Designing a minibinder for a thioredoxin domain from Ignisphaera aggregans

The target, a thioredoxin domain from Ignisphaera aggregans: MSPIKEDPINEIDELDSILNTMAQNIIRTSYSRDKTFSNIQTKCCNTVIEGGISIRSYSEFIQLINSCRVAFVLITTTYCPYCQLFKPVFFRVAREFAGKAVFIEANADYVPEVAETFNVYSTPTTVIIIDKRPIDAILGYIPYNHFKRYVNDIVSYAECGEI

The starting binder: DSYSLRLEIFKNLKALGIEYEFNPQKYRDPKSILRNIMEKEGLTYKQAFEIFTKPPEEAVEIYRSQ

Structure prediction before any mutation:
């Protein structure tokens, strides 16, 4: 007997089911209640950098990603209207998370090596680095509330939020 | 909420020891990330559902048993 396997139900529907279940799990467990005010821990950042930094060289980039366990790298270009819109959001969040992560702007017109290293071909793009490894990249403008929540989730995952 | 899903996928991959190619052009959203992982690892829907919807400890046990 050879049962006729149902072709996989449309992969999109199956993926949506997985993603919806993951989202429900996040909602049920998503809540911050254990905050230990250990403001700046040397284990995550070896210096406090207030706000973000616009770098002018690749060696400066390397120094900065070595200074914190978590880095957010905004790749921009000079002629970039959406960068103009997102930069204030990026730097606002950078100030709010000072000491918990480093926030770096790399303009590809001046420091193209950063964009090249991460295979980034559009701007603005935010690359997320933990322990010197890129783990994610988000293309385009990110609204403040979404970016702040994402940054908080990342730094908490890396144990750099409060503990 | 798309951003939270991206992180959850990463957490699961790290717990399982699965390396994925960092490629911003390929991984535009959580669905495309999940699709590419399933193709690379040869996971069925059932396997992926159990692996990505369960706590990391359980996911590791399921992954090892296949």
């Amino acid at each position: 007997m050879s049962p006729i396997k149902e072709d996989p139900i449309n992969e999109i529907d199956e993926l949506d089911s997985i993603l919806n279940t993951m989202a429900q799990n996040i909602i049920r467990t998503s809540y911050s209640r254990d905050k230990t005010f250990s403001n700046i821990q040397t284990k995550c950042c070896n210096t406090v950098i207030e706000g973000g930094i616009s770098i002018r060289s690749y060696s400066e980039f390397i120094q900065l990603i070595n200074s914190c366990r978590v880095a957010f790298v905004l790749i921009t270009t000079t002629y970039c209207p959406y960068c103009q819109l997102f930069k204030p959001v990026f730097f606002r969040v950078a100030r709010e998370f000072a000491g918990k992560a480093v926030f770096i702007e790399a303009n590809a017109d001046y420091v193209p090596e950063v964009a090249e290293t991460f295979n980034v071909y559009s701007t603005p793009t935010t690359v997320i680095i933990i322990d010197k490894r890129p783990i994610d990249a988000i293309l385009g403008y990110i609204p403040y509330n979404h970016f702040k929540r994402y940054v908080n989730d990342i730094v908490s995952y890396a144990e750099c939020g409060e503990i | 909420d798309s951003y939270s899903l991206r992180l959850e996928i990463f957490k699961n991959l790290k717990a399982l020891g699965i390396e994925y190619e960092f490629n911003p052009q390929k991984y535009r959203d959580p669905k495309s990330i999940l699709r590419n992982i399933m193709e690379k690892e040869g996971l069925t829907y059932k396997q992926a559902f159990e692996i990505f919807t369960k706590p990391p400890e359980e996911a590791v046990e399921i992954y090892r048993s296949q």

Every structure and effect described here comes from computational prediction, and none has been measured.

1. Does Phe52His hurt or help binding? It is predicted to hurt. Phe52, in the binder's third helix, lies against target Met22, whereas histidine finds no lasting partner. The smaller, more polar ring probably suits methionine less well, and the starting design remains the current lead.

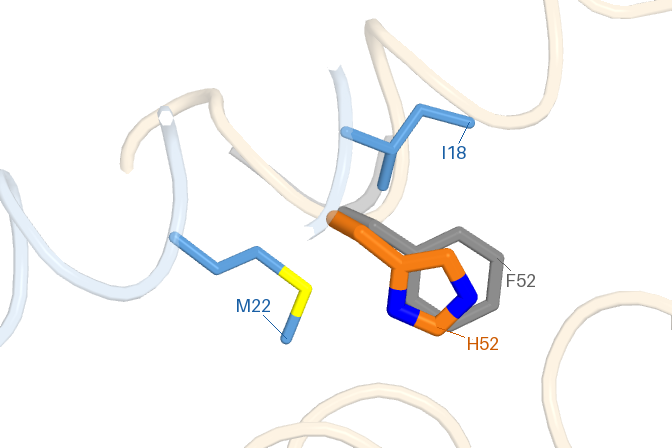
Phe52His beside target Ile18 and Met22, with the old side chain gray, the new one orange and target residues blue. Each close-up shows one of several predicted models, with close polar atoms joined by dashes; only those that persist from model to model count as bonds in the text.

2. Do Ile9Leu and Phe10Tyr strengthen the binder's hold? Yes, the prediction improves, and this design becomes the current lead. Both first-helix positions keep their target partners: Met22 for position 9, Ile135 and Tyr157 for position 10. Binder Phe22 also reaches target Val127, but this design cannot show which replacement matters.

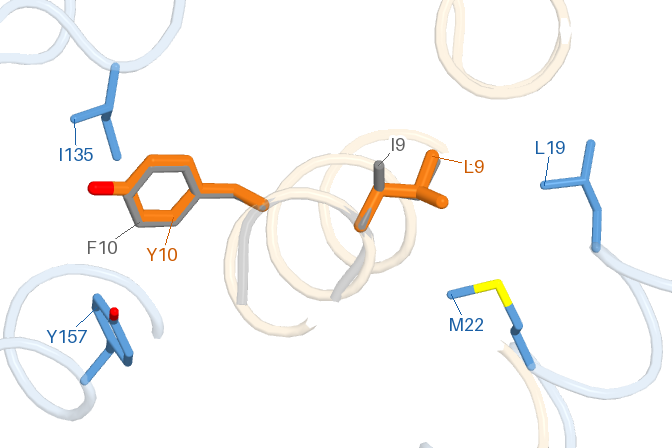
Ile9Leu and Phe10Tyr with target Leu19, Met22, Ile135 and Tyr157.

3. What happens to binding with Tyr3Ile and Arg35Gln? It likely falls sharply. In the first helix, isoleucine keeps target Tyr150 but trades Ile138, Ile142 and His146 for Asp136 and Ile154. In the second, neutral glutamine gives up arginine's salt bridge to target Glu11. Losing either the broad ring or the charge could be responsible.

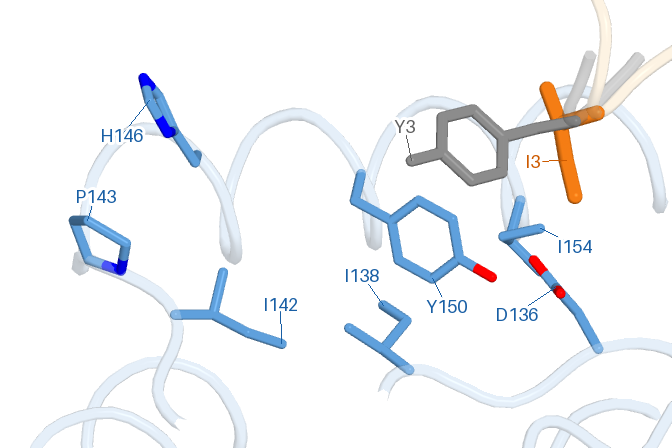
Tyr3Ile with target Asp136, Ile138, Ile142, His146, Tyr150 and Ile154.

4. Is Lys11Met deleterious to binding? Yes, according to the model. Lys11, in the first helix, rests on target Tyr157, while methionine meets Ile130 instead. A long, positively charged side chain may suit that aromatic ring better, although binder Tyr3 also shifts its contacts.

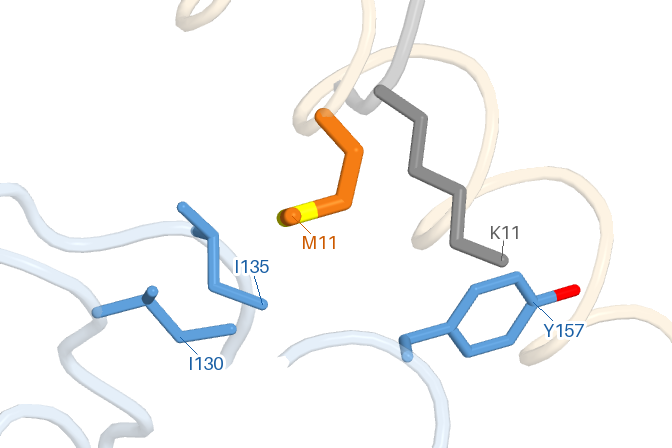
Lys11Met with target Ile130, Ile135 and Tyr157.

5. Can Arg6Glu with Leu34Met be regarded as beneficial? No, the pair is predicted to be severely detrimental, leaving no reliable bound arrangement. In the current lead, first-helix Arg6 forms a salt bridge with target Asp136 and a hydrogen bond to the Ala137 backbone, while second-helix Leu34 touches target Leu15, Ile18 and Leu19. Repulsion between glutamate and Asp136 is a plausible cause, but methionine may contribute.

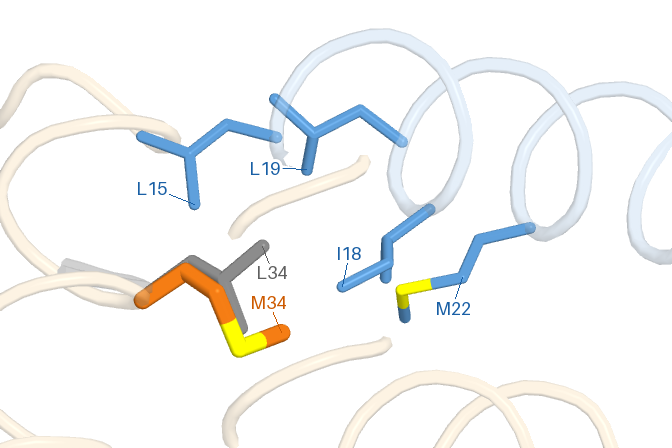
Leu34Met, overlaid on the earlier design's pose, with target Leu15, Ile18, Leu19 and Met22.

6. Does Pro24Glu help or hurt? In the model, it hurts. This loop proline sits against target Ala137, whereas glutamate touches Phe118. Proline's rigidity may help shape the loop, and a charged side chain is probably a poorer match for these nonpolar neighbours.

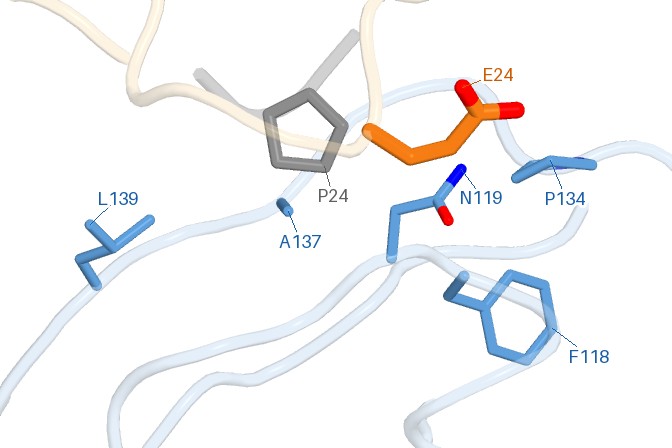
Pro24Glu with target Phe118, Asn119, Pro134, Ala137 and Leu139.

7. Does Lys14Val tighten the binder's grip? No, predicted binding weakens. Lys14, in the first helix, only grazes target Tyr157, and valine only grazes Arg133, so direct contacts explain little. Valine's branched side chain is less comfortable in a helix, which might matter here.

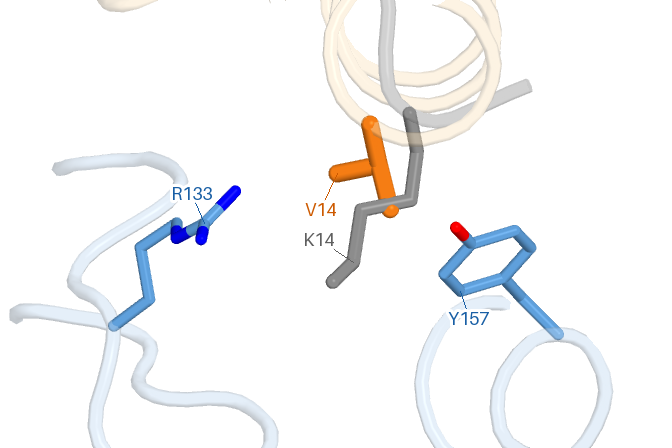
Lys14Val with target Arg133 and Tyr157.

8. What becomes of binding with Ser4Tyr and Gln25Phe? It likely goes down. Ser4, in the first helix, hardly meets the target, while tyrosine hydrogen-bonds to target Asp153. In the loop, phenylalanine keeps glutamine's contact with target Tyr121 and adds Val120 and Leu139. Added contacts evidently do not guarantee a better prediction, and neither replacement can be singled out.

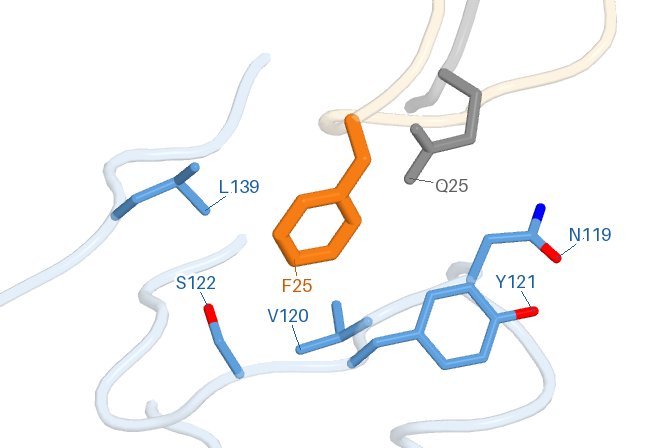
Gln25Phe, with the old binder overlaid on the new pose, near target Asn119, Val120, Tyr121 and Leu139.

9. Are Ser4Gln and Lys31Leu harmful to binding? Yes, the model finds the pair deleterious. Gln4 settles against target Ile26. In the second helix, leucine keeps target Leu15 but loses lysine's contact with Leu19 and its salt bridge to Asp16. Either position could account for the decline.

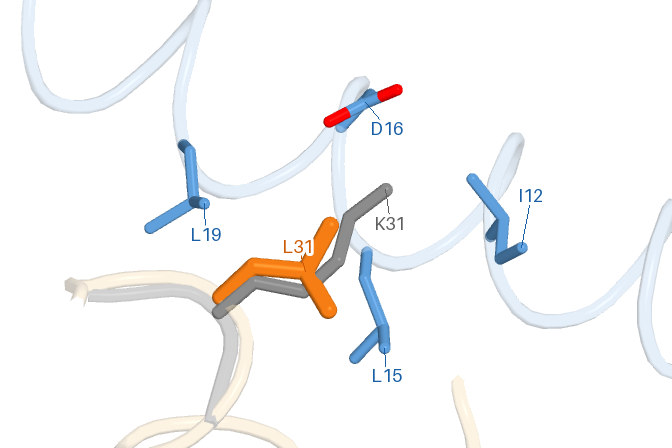
Lys31Leu with target Ile12, Leu15, Asp16 and Leu19.

10. Do Tyr20Arg, Lys31Glu, Leu34Phe and Phe49Tyr benefit the binder? No, together they are predicted to be detrimental. Loop position 20 largely lets go of target Ile135, and Glu31 cannot pair with the like-charged target Asp16. Positions 31 and 34 both lose target Leu19, while third-helix position 49 loses Thr21. With losses so widespread, the cause stays unresolved.

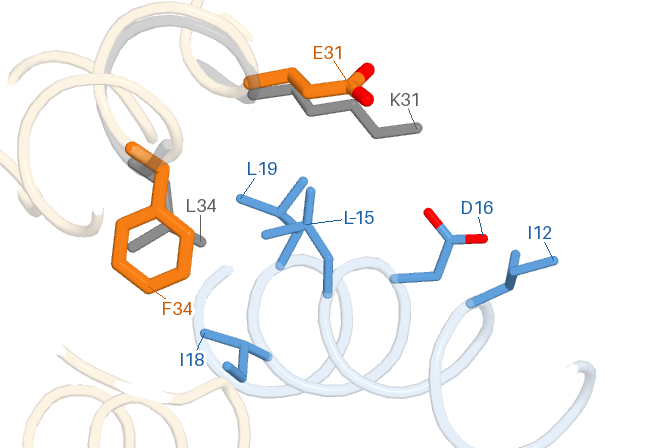
Leu34Phe and Lys31Glu with target Leu15, Asp16, Ile18 and Leu19.

11. Does Lys31Gly hurt or help? Neither, as predicted binding stays about level, and the current lead is retained. Glycine merely brushes target Leu15 and Leu19 and has no salt bridge to Asp16. That bridge therefore seems dispensable, and its loss is unlikely to be the whole explanation for designs 9 and 10.

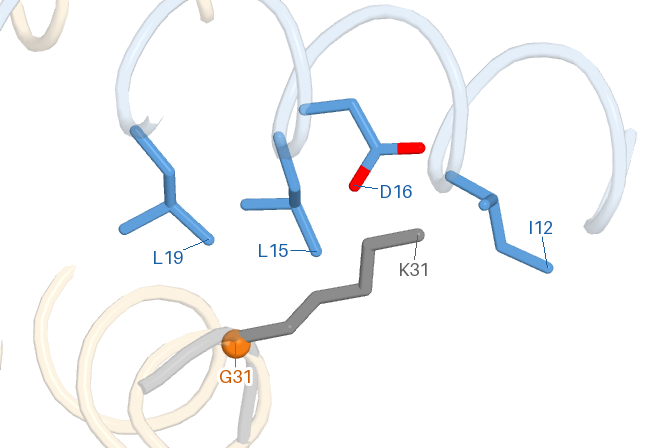
Lys31Gly with target Ile12, Leu15, Asp16 and Leu19.

12. Do Arg6Tyr, Leu9Met, Lys14Met and Gln25Ile strengthen binding? No, it is predicted to become far weaker, and the model cannot place the binder with confidence. Tyrosine cannot reproduce Arg6's salt bridge to target Asp136. The other replacements alter residues facing target Met22, Tyr157 and Tyr121. As in design 5, suspicion falls on losing Arg6, though it is never changed alone.

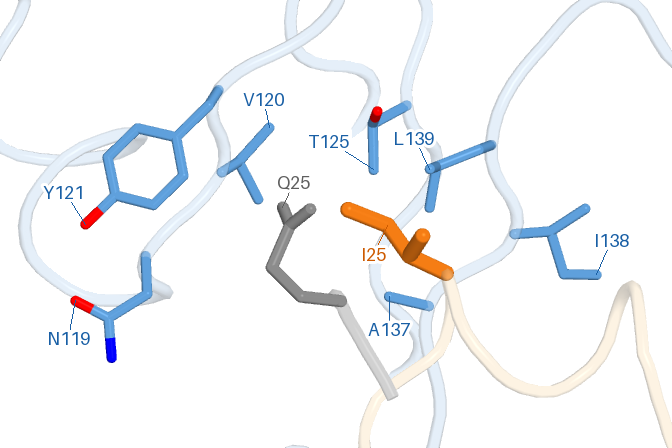
Gln25Ile, overlaid on the earlier design's pose, with target Asn119, Val120, Tyr121 and Leu139.

13. What happens to binding with Ser4Asn? It likely drops. Serine skims target Ile26, Arg149 and Asp153, and asparagine skims only Ile26. Nearby, binder Arg6 loses its hydrogen bond to the target Ala137 backbone. Every larger residue tried here appears in a poorer design, suggesting that a small one lets the first helix sit better.

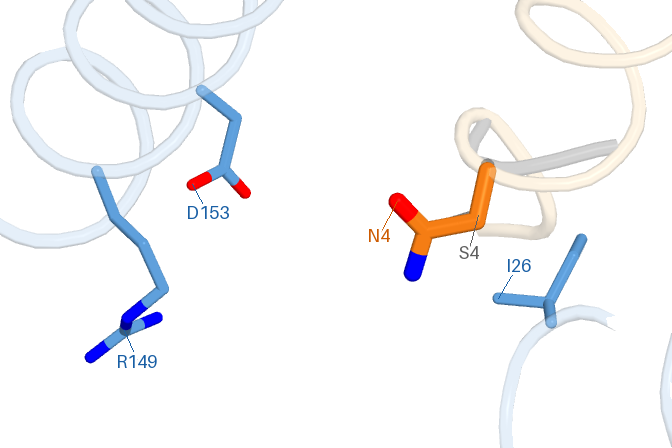
Ser4Asn with target Ile26, Arg149 and Asp153.

14. Is Tyr10Phe deleterious? Yes, this reversal lowers predicted binding, so Tyr10 stays. Both rings touch target Ile135 and Tyr157, and the contacts do not reveal why the hydroxyl matters. Still, the result suggests that tyrosine contributed to the gain in design 2.

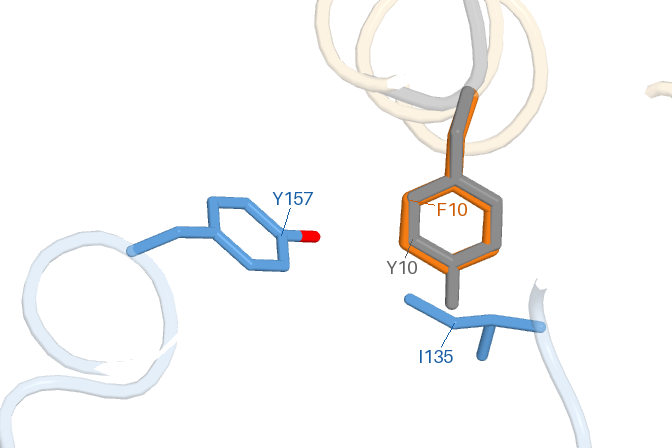
Tyr10Phe with target Ile135 and Tyr157.

15. Can Leu7Phe be regarded as beneficial? Yes, it is predicted to be, and this design becomes the current lead. The first-helix phenylalanine keeps leucine's contacts with target Asp153 and Ile154 and extends to Ile135 and Tyr157, probably filling this mostly hydrophobic patch better. Binder Arg28 also gains a hydrogen bond to the target Ala137 backbone. Binder Tyr3 loses target Ile142 and His146, so those contacts appear expendable.

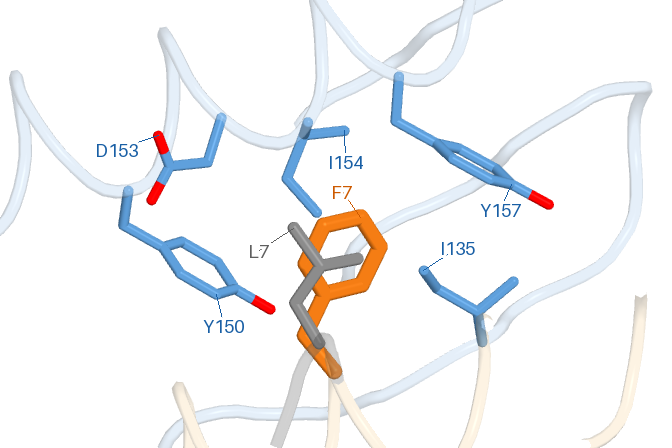
Leu7Phe with target Ile135, Tyr150, Asp153, Ile154 and Tyr157.

16. Do Leu9Ile, Tyr10Trp, Tyr27Asn and Lys31Arg hurt or help? They are predicted to help, and all are carried forward. Tryptophan's larger ring adds target Ile130 to Ile135 and Tyr157, while Ile9 still meets Met22. Arg31 keeps target Leu15, Leu19 and the Asp16 salt bridge, but loses one that lysine makes to Asp13 in the preceding lead. Loop position 27 has no persistent target contact either way. Tryptophan's wider reach is an appealing explanation, but the credit belongs to the group.

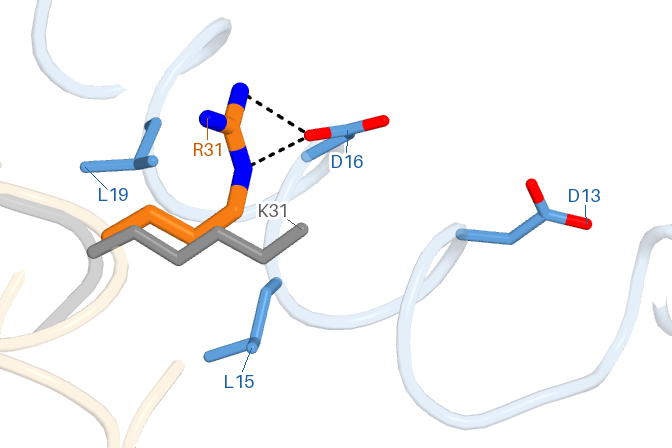
Lys31Arg with target Asp13, Leu15, Asp16 and Leu19.

Design 16 is the best overall, with a confidently modelled interface and far better predicted binding than the start. Its net replacements are Leu7Phe, Phe10Trp, Tyr27Asn and Lys31Arg.

The final binder: DSYSLRFEIWKNLKALGIEYEFNPQKNRDPRSILRNIMEKEGLTYKQAFEIFTKPPEEAVEIYRSQ

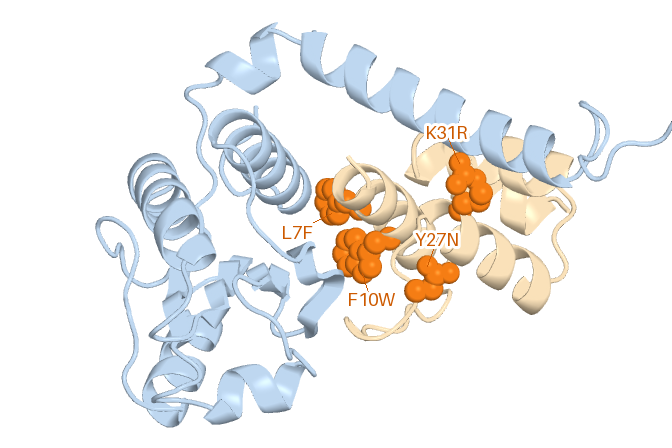
The final complex, with the target pale blue, the binder pale orange and side chains that differ from the start shown as orange spheres.

What does this target want from a binder? The predictions favor large aromatic side chains at binder positions 7 and 10, against target Ile130, Ile135, Ile154 and Tyr157, with Lys11 alongside. They favor keeping Tyr3 against target Ile138 and Tyr150, and Arg6 paired with target Asp136 and the Ala137 backbone, although both inferences rest on combined replacements. In the binder's loop, Pro24 is preferred to glutamate, and the untested Phe22 spreads across target Phe118, Val127 and Pro134 to Ala137.

Along the target helix bearing Leu15, Ile18, Leu19 and Met22, the favored designs keep hydrophobic residues at binder positions 5, 9, 34, 49 and 52, with Arg35 pairing with target Glu11. Binder position 31 accommodates lysine, arginine or even glycine. The predictions argue against removing Arg6, enlarging Ser4, putting methionine at 11, valine at 14 or histidine at 52, and assuming that more contacts must mean a better design.